A nanobody against a bacterial 3-beta hydroxysteroid dehydrogenase

This site on a bacterial 3-beta hydroxysteroid dehydrogenase poses a mixed chemical problem. A strand offers backbone groups that need hydrogen-bond partners, a neighbouring helix presents hydrophobic side chains, and charged residues lie close by. All structures here are predicted, and every outcome comes from comparing computed interfaces, not from measurement.

Target sequence: MAAGRESVETDPADTGSLAHFRIPGERACLSFAEHGVRASVVRLAPTVHGPGDIGFVPMMVQAARTAGFSGYVGDGVNRWPAVHRADAAVLFRLALEHAPTGSALHGVAENLTLKSIAEKIAEKLALPVRSLGPEEAVAHFGSPFFATAYATDAPASGRLTRDLLDWSPRHPTLLQDLDEGDYFDAPTGATADRWA

Starting nanobody: QVQLVQSGGGLVQAGGSLRLSCAASVRVDSFNTTGWYRQAPGKQRELVADISRGGRINYADSGKGRFTISRDNAKNTVYLQMNRLKPEDTAVYYCHAIIFLTDWVIAWGQGTQVTVSS

Backbone model:
Amino acid sequence: MAAGRESVETDPADTGSLAHFRIPGERACLSFAEHGVRASVVRLAPTVHGPGDIGFVPMMVQAARTAGFSGYVGDGVNRWPAVHRADAAVLFRLALEHAPTGSALHGVAENLTLKSIAEKIAEKLALPVRSLGPEEAVAHFGSPFFATAYATDAPASGRLTRDLLDWSPRHPTLLQDLDEGDYFDAPTGATADRWA
Amino acid sequence: QVQLVQSGGGLVQAGGSLRLSCAASVRVDSFNTTGWYRQAPGKQRELVADISRGGRINYADSGKGRFTISRDNAKNTVYLQMNRLKPEDTAVYYCHAIIFLTDWVIAWGQGTQVTVSS
């Protein structure tokens, strides 16, 4: 199935694409637009990348090293939002300085297909790329949770947030970080835990 | 669900002191960042002071040396002690907090007026 539309800041939080990565059970807080609560919400991309990243992309790199190939699920056209951590930090400062009460903000700089991420990892590790079926994805990524996450199409737009706050992501893209960052540096063990 | 309720503002003569309080509906030690902004008429909102979850404190130059931010986990409250107040400190003061629940939430108090007369 082709990917759905990009979620936008005005979508209800529990129906937008970024909701796929939230823990159920705190939905009462989603009514922040009601006048009894003076709050804004920042919905960050699932991929917040940059130096020392210990998130989903480094896990893909490790899975590729272990398996000897870089995997993606199905046809890999499912899309993930991404934002550089330094751009996300600027967004929080701009939100504190300028965001109106009741704003919903998207910390999203770009959307990438999981296949394009897997292909870059394969290139950097000199490994083949492989499409995975559902059972293969569980084995490759280590659990049904991660297999489902890497199979999810979750595109999101940051356009309204950029317009509202004059927020302009300017740090490297995810693919540039994979080319030039520390994602493939030799791990030192203790250093690998510094983000937890 | 995050609510911040402020108290402690008012009118004071120059040179005086005020203590602003911000009571939270969730634990103050769970905030990633909490602190105070102020907004004078015709001006942009500006940082006064903040404190991180790990306890690192940052003061804006305008109040450095005169203002002290603190948090009291037992009372679930963040304070701004303001000493040697100047007419230039006249503004509406807003506490804020940043916390992760299901998403990142930036919450604000209702604002309290501080007026410093000469």

Numbering is sequential along each chain, with no antibody scheme, and swaps always refer to the binder.

At the start, binder W104 and I106 in CDR3 and framework W108 pair backbone to backbone with target V42, S40 and R38. Their side chains, with binder Y37, H96 and I98, cover a hydrophobic patch of target L44, F92, A95 and L96. Binder R45 hydrogen-bonds to the backbone of target L96, E97 and A99. Each design is built on the current lead and compared with it, beginning with this starting sequence.

Design 1. D103→Q + A107→Q changes CDR3, where D103 forms a salt bridge with target R22 and packs on target V41 and R43, while A107 grazes target R38 and A39. The modelled interaction gets weaker. Q103 retains only target V41, Q107 gains nothing, and the pose shifts, costing binder R45 its bonds to target L96 and E97. Losing the charge pair without compensating packing is a plausible cause.

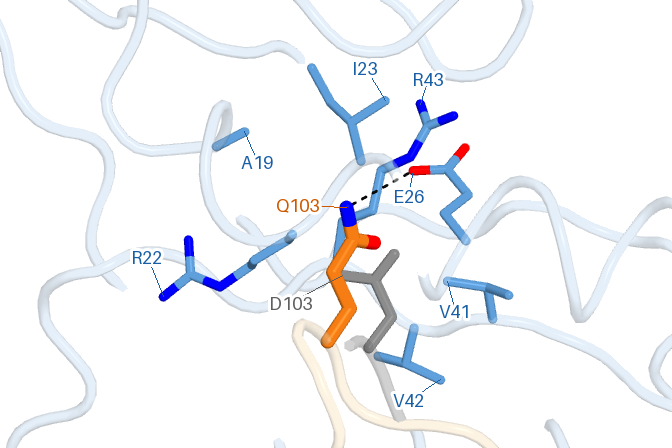
D103→Q near target R22, V41 and R43, with the old side chain gray, the new one orange and target residues blue. Each close-up shows one of several predicted models, with close polar atoms joined by dashes; the text follows the consensus of the predictions, so the two can differ.

Design 2. T102→L + V105→P replaces CDR3 residues in light contact, T102 with target R22, I23 and E26, and V105 with target A39 and S40. The pair scores far below the lead, and no reliable pose emerges. Proline may distort the backbone between the strand-pairing binder residues W104 and I106, although its effect is not isolated.

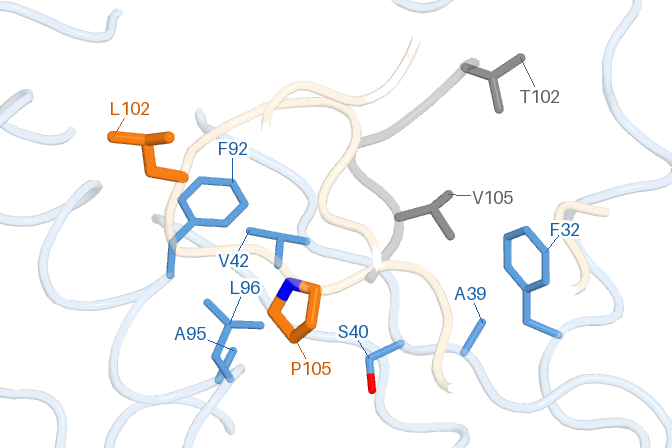
T102→L + V105→P laid onto the lead's pose, with target A39, S40, V42 and F92.

Design 3. V105→I enlarges the side chain that brushes target A39 and S40. The design scores level with the lead, which stays in place. I105 also reaches target V41, but only faintly, so a similar branched hydrophobe appears interchangeable with valine.

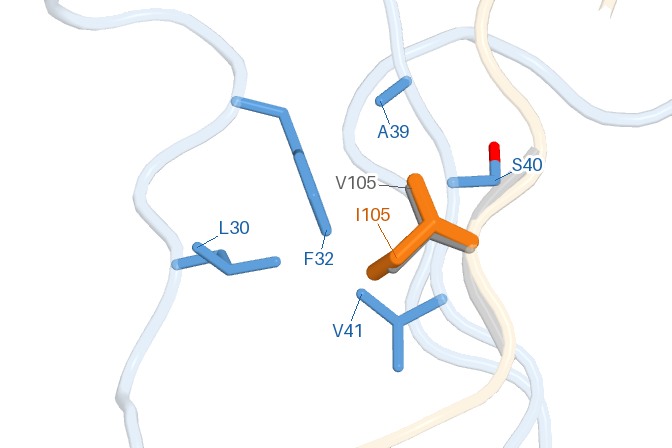
V105→I beside target A39, S40 and V41.

Design 4. H96→Y alters the base of CDR3, where the histidine packs on target L96. The swap is predicted to stabilize the complex and is carried forward in a new lead. Binder Y96 touches the same leucine, so the contacts alone do not explain the gain. A larger aromatic ring may cover that hydrophobic side chain better.

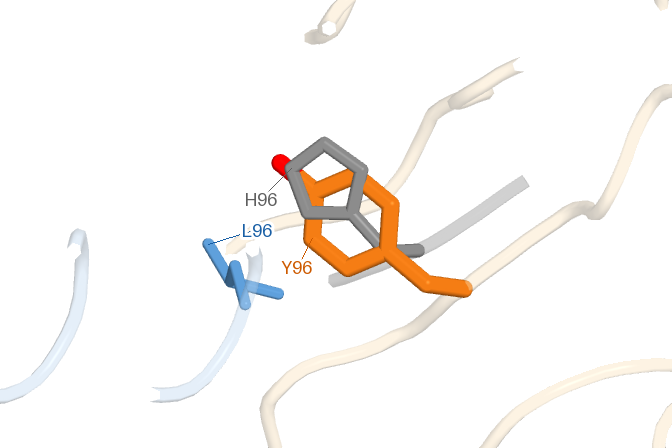
H96→Y against target L96.

Design 5. L101→T + I106→L + A107→W acts along CDR3. L101 grazes target E26, I106 pairs with target S40 and packs on target A95, and A107 lightly meets target R38 and A39. The result scores below the lead. T101 now packs on target L30, L106 adds target F92 and L96, W107 rests on target A39, and binder T102 gains target R22. However, binder W108 loses its backbone bond to target R38, suggesting that the extra packing comes at the expense of strand pairing.

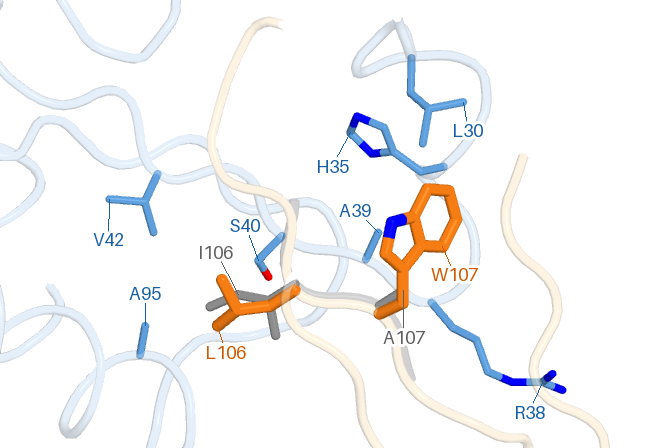
I106→L + A107→W with target R38, A39, S40 and A95.

Design 6. T102→A trims a residue that, in the current lead, skims target R22, L30 and S31. The modelled interaction is essentially unchanged, and the swap is not kept. A102 packs on target E26 and L30, while binder I98 slips off target L96. The threonine hydroxyl seems dispensable.

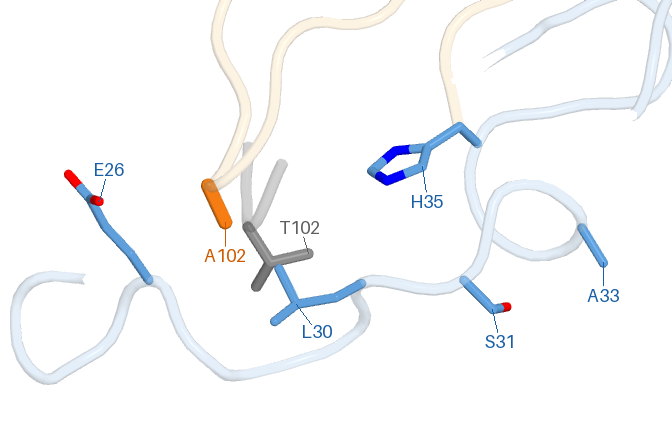
T102→A near target E26, L30 and S31.

Design 7. T102→N puts an amide in place of the same threonine, with its light contacts to target R22, L30 and S31. This scores about even with the lead, which is retained. N102 packs on target R22 and makes a hydrogen bond to it involving backbone. Such a bond at the rim may do little more than replace one with water.

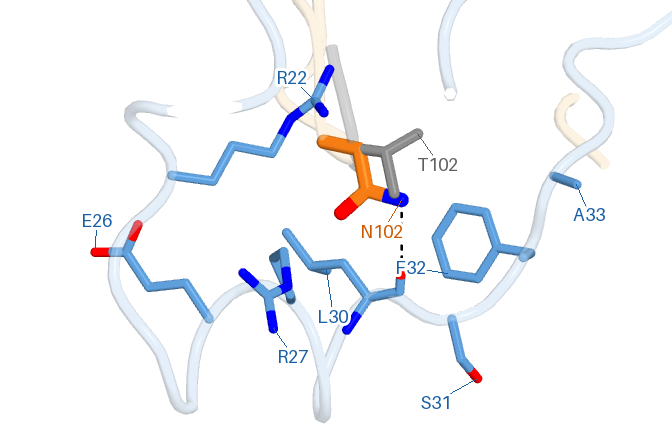
T102→N among target R22, E26 and L30.

Design 8. Y96→A + L101→F removes the ring on target L96 and enlarges a CDR3 residue that just reaches target E26. Together they are predicted to destabilize the complex severely. The model cannot place the binder with confidence. Uncovering the target leucine is a likely cost, though the phenylalanine may contribute.

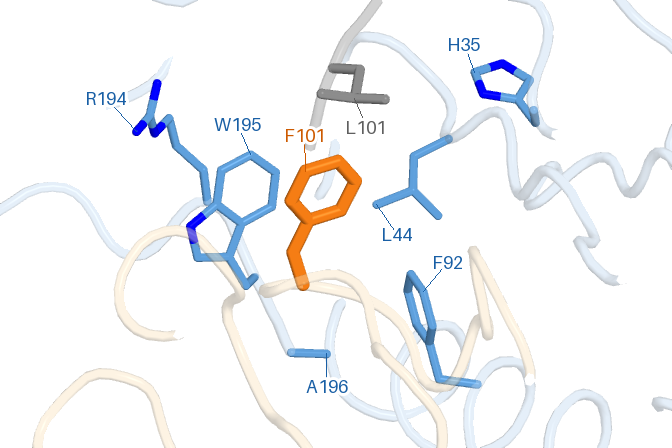
L101→F laid onto the lead's pose, with target H35, L44, F92 and W195.

Design 9. Y96→F + I98→L makes conservative CDR3 changes where Y96 packs on target L96 and I98 on target F92 and L96. The modelled interaction weakens. F96 keeps its contact, but L98 holds only target F92, and binder W104 stops packing on target V42. Either the missing hydroxyl or the altered branching could loosen the fit over the patch.

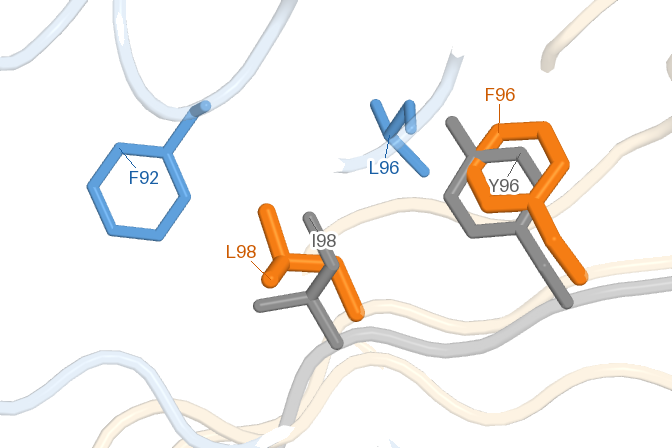
Y96→F + I98→L over target F92 and L96.

Design 10. T102→N + I106→L changes the threonine near target R22, L30 and S31 and the isoleucine that pairs with target S40 and packs on target A95. The combination scores far below the lead. N102 only brushes target R22 and I23. L106 keeps its pairing and adds target V42 and F92, but binder R45 and W108 lose their bonds to target L96 and R38, respectively. Since T102→N alone is neutral, suspicion falls on the leucine, whose shape may displace the neighbouring backbone.

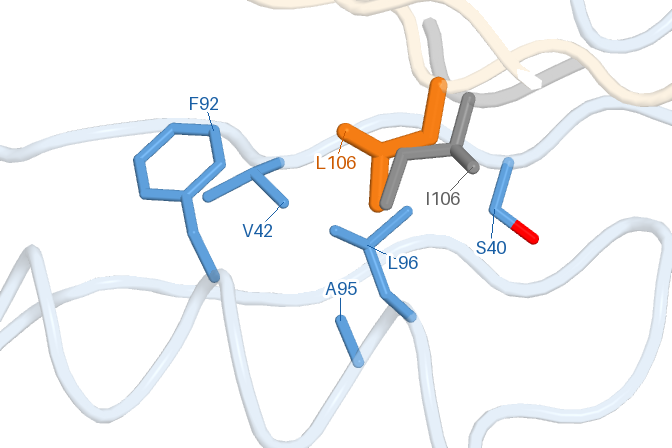
I106→L among target S40, V42, F92 and A95.

Design 11. F100→L + W104→F + I106→F reshapes CDR3. F100 has no lasting target contact, W104 pairs with target V42 and packs on target V42, L44 and F92, and I106 meets target S40 and A95. The modelled interaction gets much weaker, leaving no dependable pose. All the replacements are hydrophobic, which suggests that shape matters too, but the blame cannot be divided.

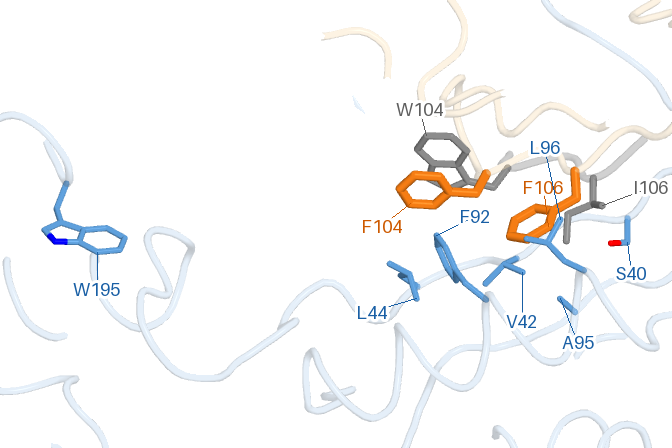
W104→F + I106→F with target V42, L44, F92 and A95.

Design 12. V105→N makes a polar residue of the valine lying lightly against target H35, A39 and S40. This single swap is predicted to destabilize the complex greatly, and the binder's placement becomes uncertain. Such slight contacts hardly explain so large an effect. Asparagine favors strand geometry less than valine or isoleucine does, and may also be costly to shield from water here.

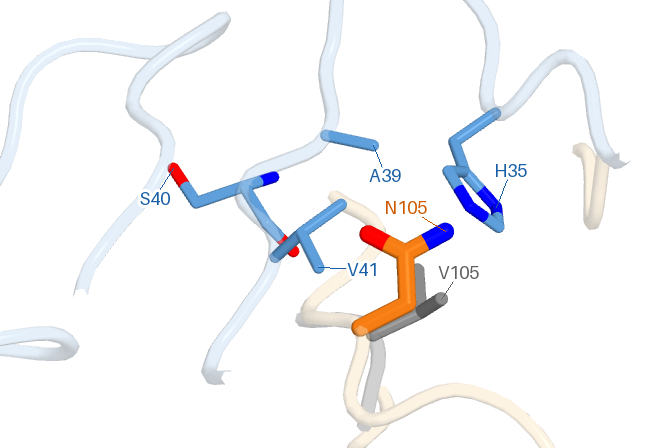
V105→N laid onto the lead's pose, beside target H35, A39, S40 and V41.

Design 13. I98→S + T102→A + V105→P alters the isoleucine on target F92 and L96, the threonine near target R22 and the valine near target S40. It scores far below the lead, without a credible pose. T102→A is tolerated alone, so lost hydrophobic cover at 98, proline in the pairing strand, or both are likelier causes.

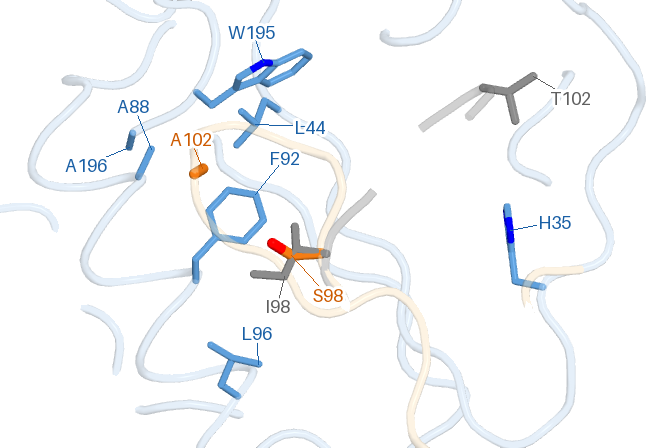
I98→S + T102→A laid onto the lead's pose, with target L44, F92 and L96.

Design 14. I98→Y + W104→L changes residues that share target F92, with I98 also touching target L96 and W104 touching target V42 and L44. The modelled interaction becomes far weaker, and no pose is trustworthy. Tyrosine may crowd the patch, while leucine probably cannot span the surface that the indole covers.

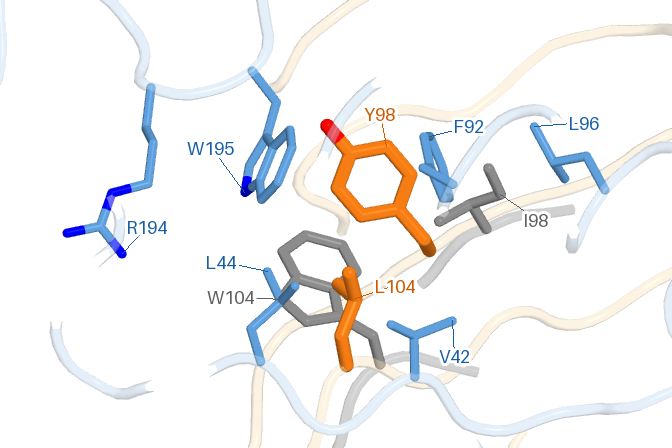
I98→Y + W104→L with target V42, L44, F92 and L96.

Design 15. L101→E + W104→L brings an acid to the position grazing target E26 and replaces the indole on target V42, L44 and F92. A large destabilization is predicted, again with no settled pose. Charge repulsion may contribute. Still, every design lacking W104 fares this badly, which implicates the tryptophan even though it is never swapped alone.

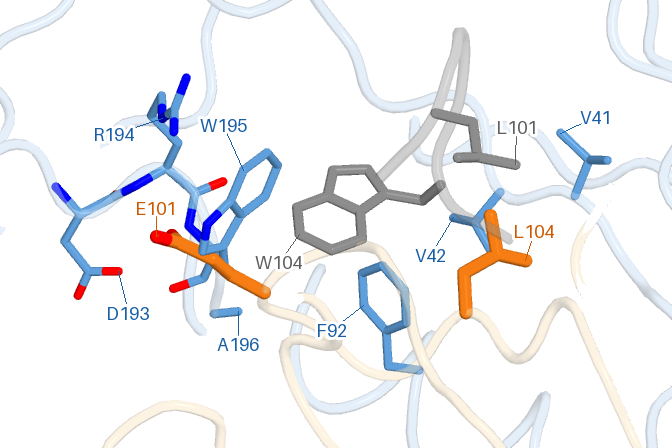
L101→E + W104→L laid onto the lead's pose, with target V41, V42 and F92.

Design 16. N32→V + F100→S changes residues in CDR1 and CDR3, neither in persistent contact with the target. The design scores far below the lead and yields no convincing pose. Interface contacts offer no explanation. One or both residues may support the conformation of the binding loop.

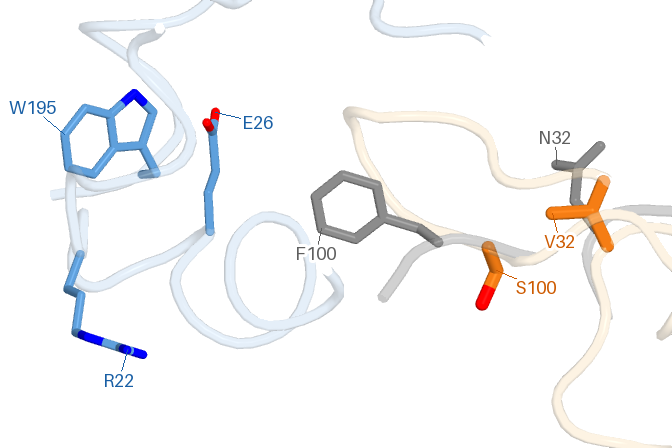
N32→V + F100→S with target R22, E26 and W195.

Design 17. I57→L + D103→Y + V105→W combines a CDR2 residue that has no regular target contact with D103, which meets target R22 and V41, and V105, which skims target H35, A39 and S40. The modelled interaction gets stronger, and all three swaps enter the new lead.

L57 still makes no stable contact. Y103 gives up the salt bridge but hydrogen-bonds to the backbone of target A13 and A19 and packs on target L18, R22, L30, V41 and R43. W105 lies across target A33, A39, S40 and V41. Binder T102 gains target R22, and binder I106 takes up target L96 as binder I98 leaves it. Broader aromatic coverage probably outweighs the lost charge pair, though no swap can be credited individually.

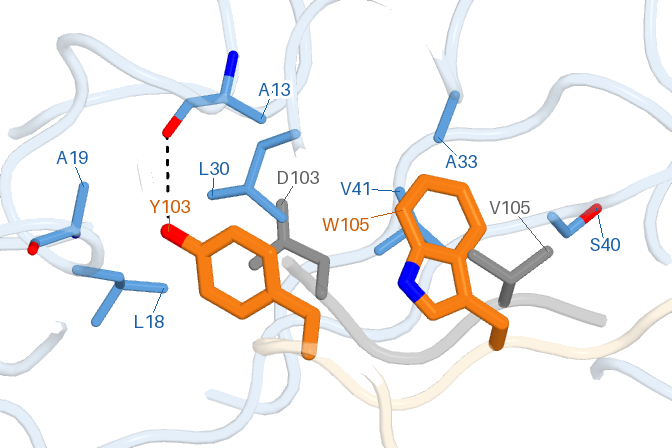
D103→Y + V105→W among target A13, L18, A19, L30, A33 and V41.

Design 18. Y103→E + A107→V replaces the tyrosine bonded to target A13 and A19 and packed around target R22, along with the alanine grazing target R38 and A39. The pair scores above the lead and is kept. E103 restores the salt bridge with target R22 and packs on target V41 and R43, while V107 remains in light contact. Glutamate may suit the arginine-rich surroundings, and valine may steady the strand, but their contributions are not separated.

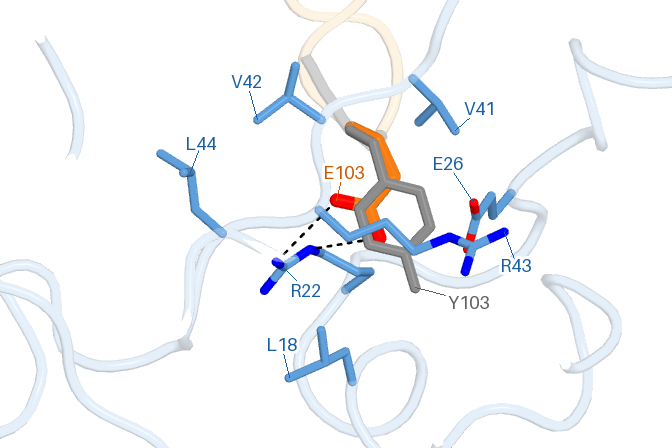
Y103→E near target R22, V41 and R43.

Design 18 is the best overall. It carries I57→L + H96→Y + D103→E + V105→W + A107→V and scores far above the start, with a confidently predicted interface.

Final nanobody: QVQLVQSGGGLVQAGGSLRLSCAASVRVDSFNTTGWYRQAPGKQRELVADISRGGRLNYADSGKGRFTISRDNAKNTVYLQMNRLKPEDTAVYYCYAIIFLTEWWIVWGQGTQVTVSS

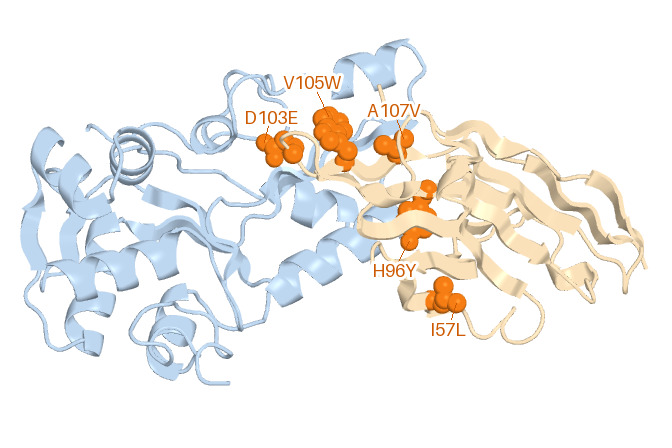
The final complex, with the target pale blue, the binder pale orange and side chains that differ from the start as orange spheres.

For this target, the predictions favor a binder whose positions 104, 106 and 108 pair with the backbone of target V42, S40 and R38, while binder R45 holds the end of the nearby helix. The patch around target F92 and L96 appears to need closely fitted side chains from the binder: tyrosine at 96, isoleucine at 98 and 106, and tryptophan at 104. Binder position 105 suits a strand-compatible hydrophobe, with tryptophan in the best designs. At binder 103, the favored designs offer either an acid for target R22 or a tyrosine with broad packing. Position 102 tolerates several small residues, and valine fits at 107.

The predictions argue against asparagine at 105. From combined swaps, they also caution against proline there, leucine at 106, and smaller side chains at 96 or 104. Added packing is a poor trade when backbone bonds are lost, and residues without target contacts, such as binder N32 and F100, should not be assumed free to change.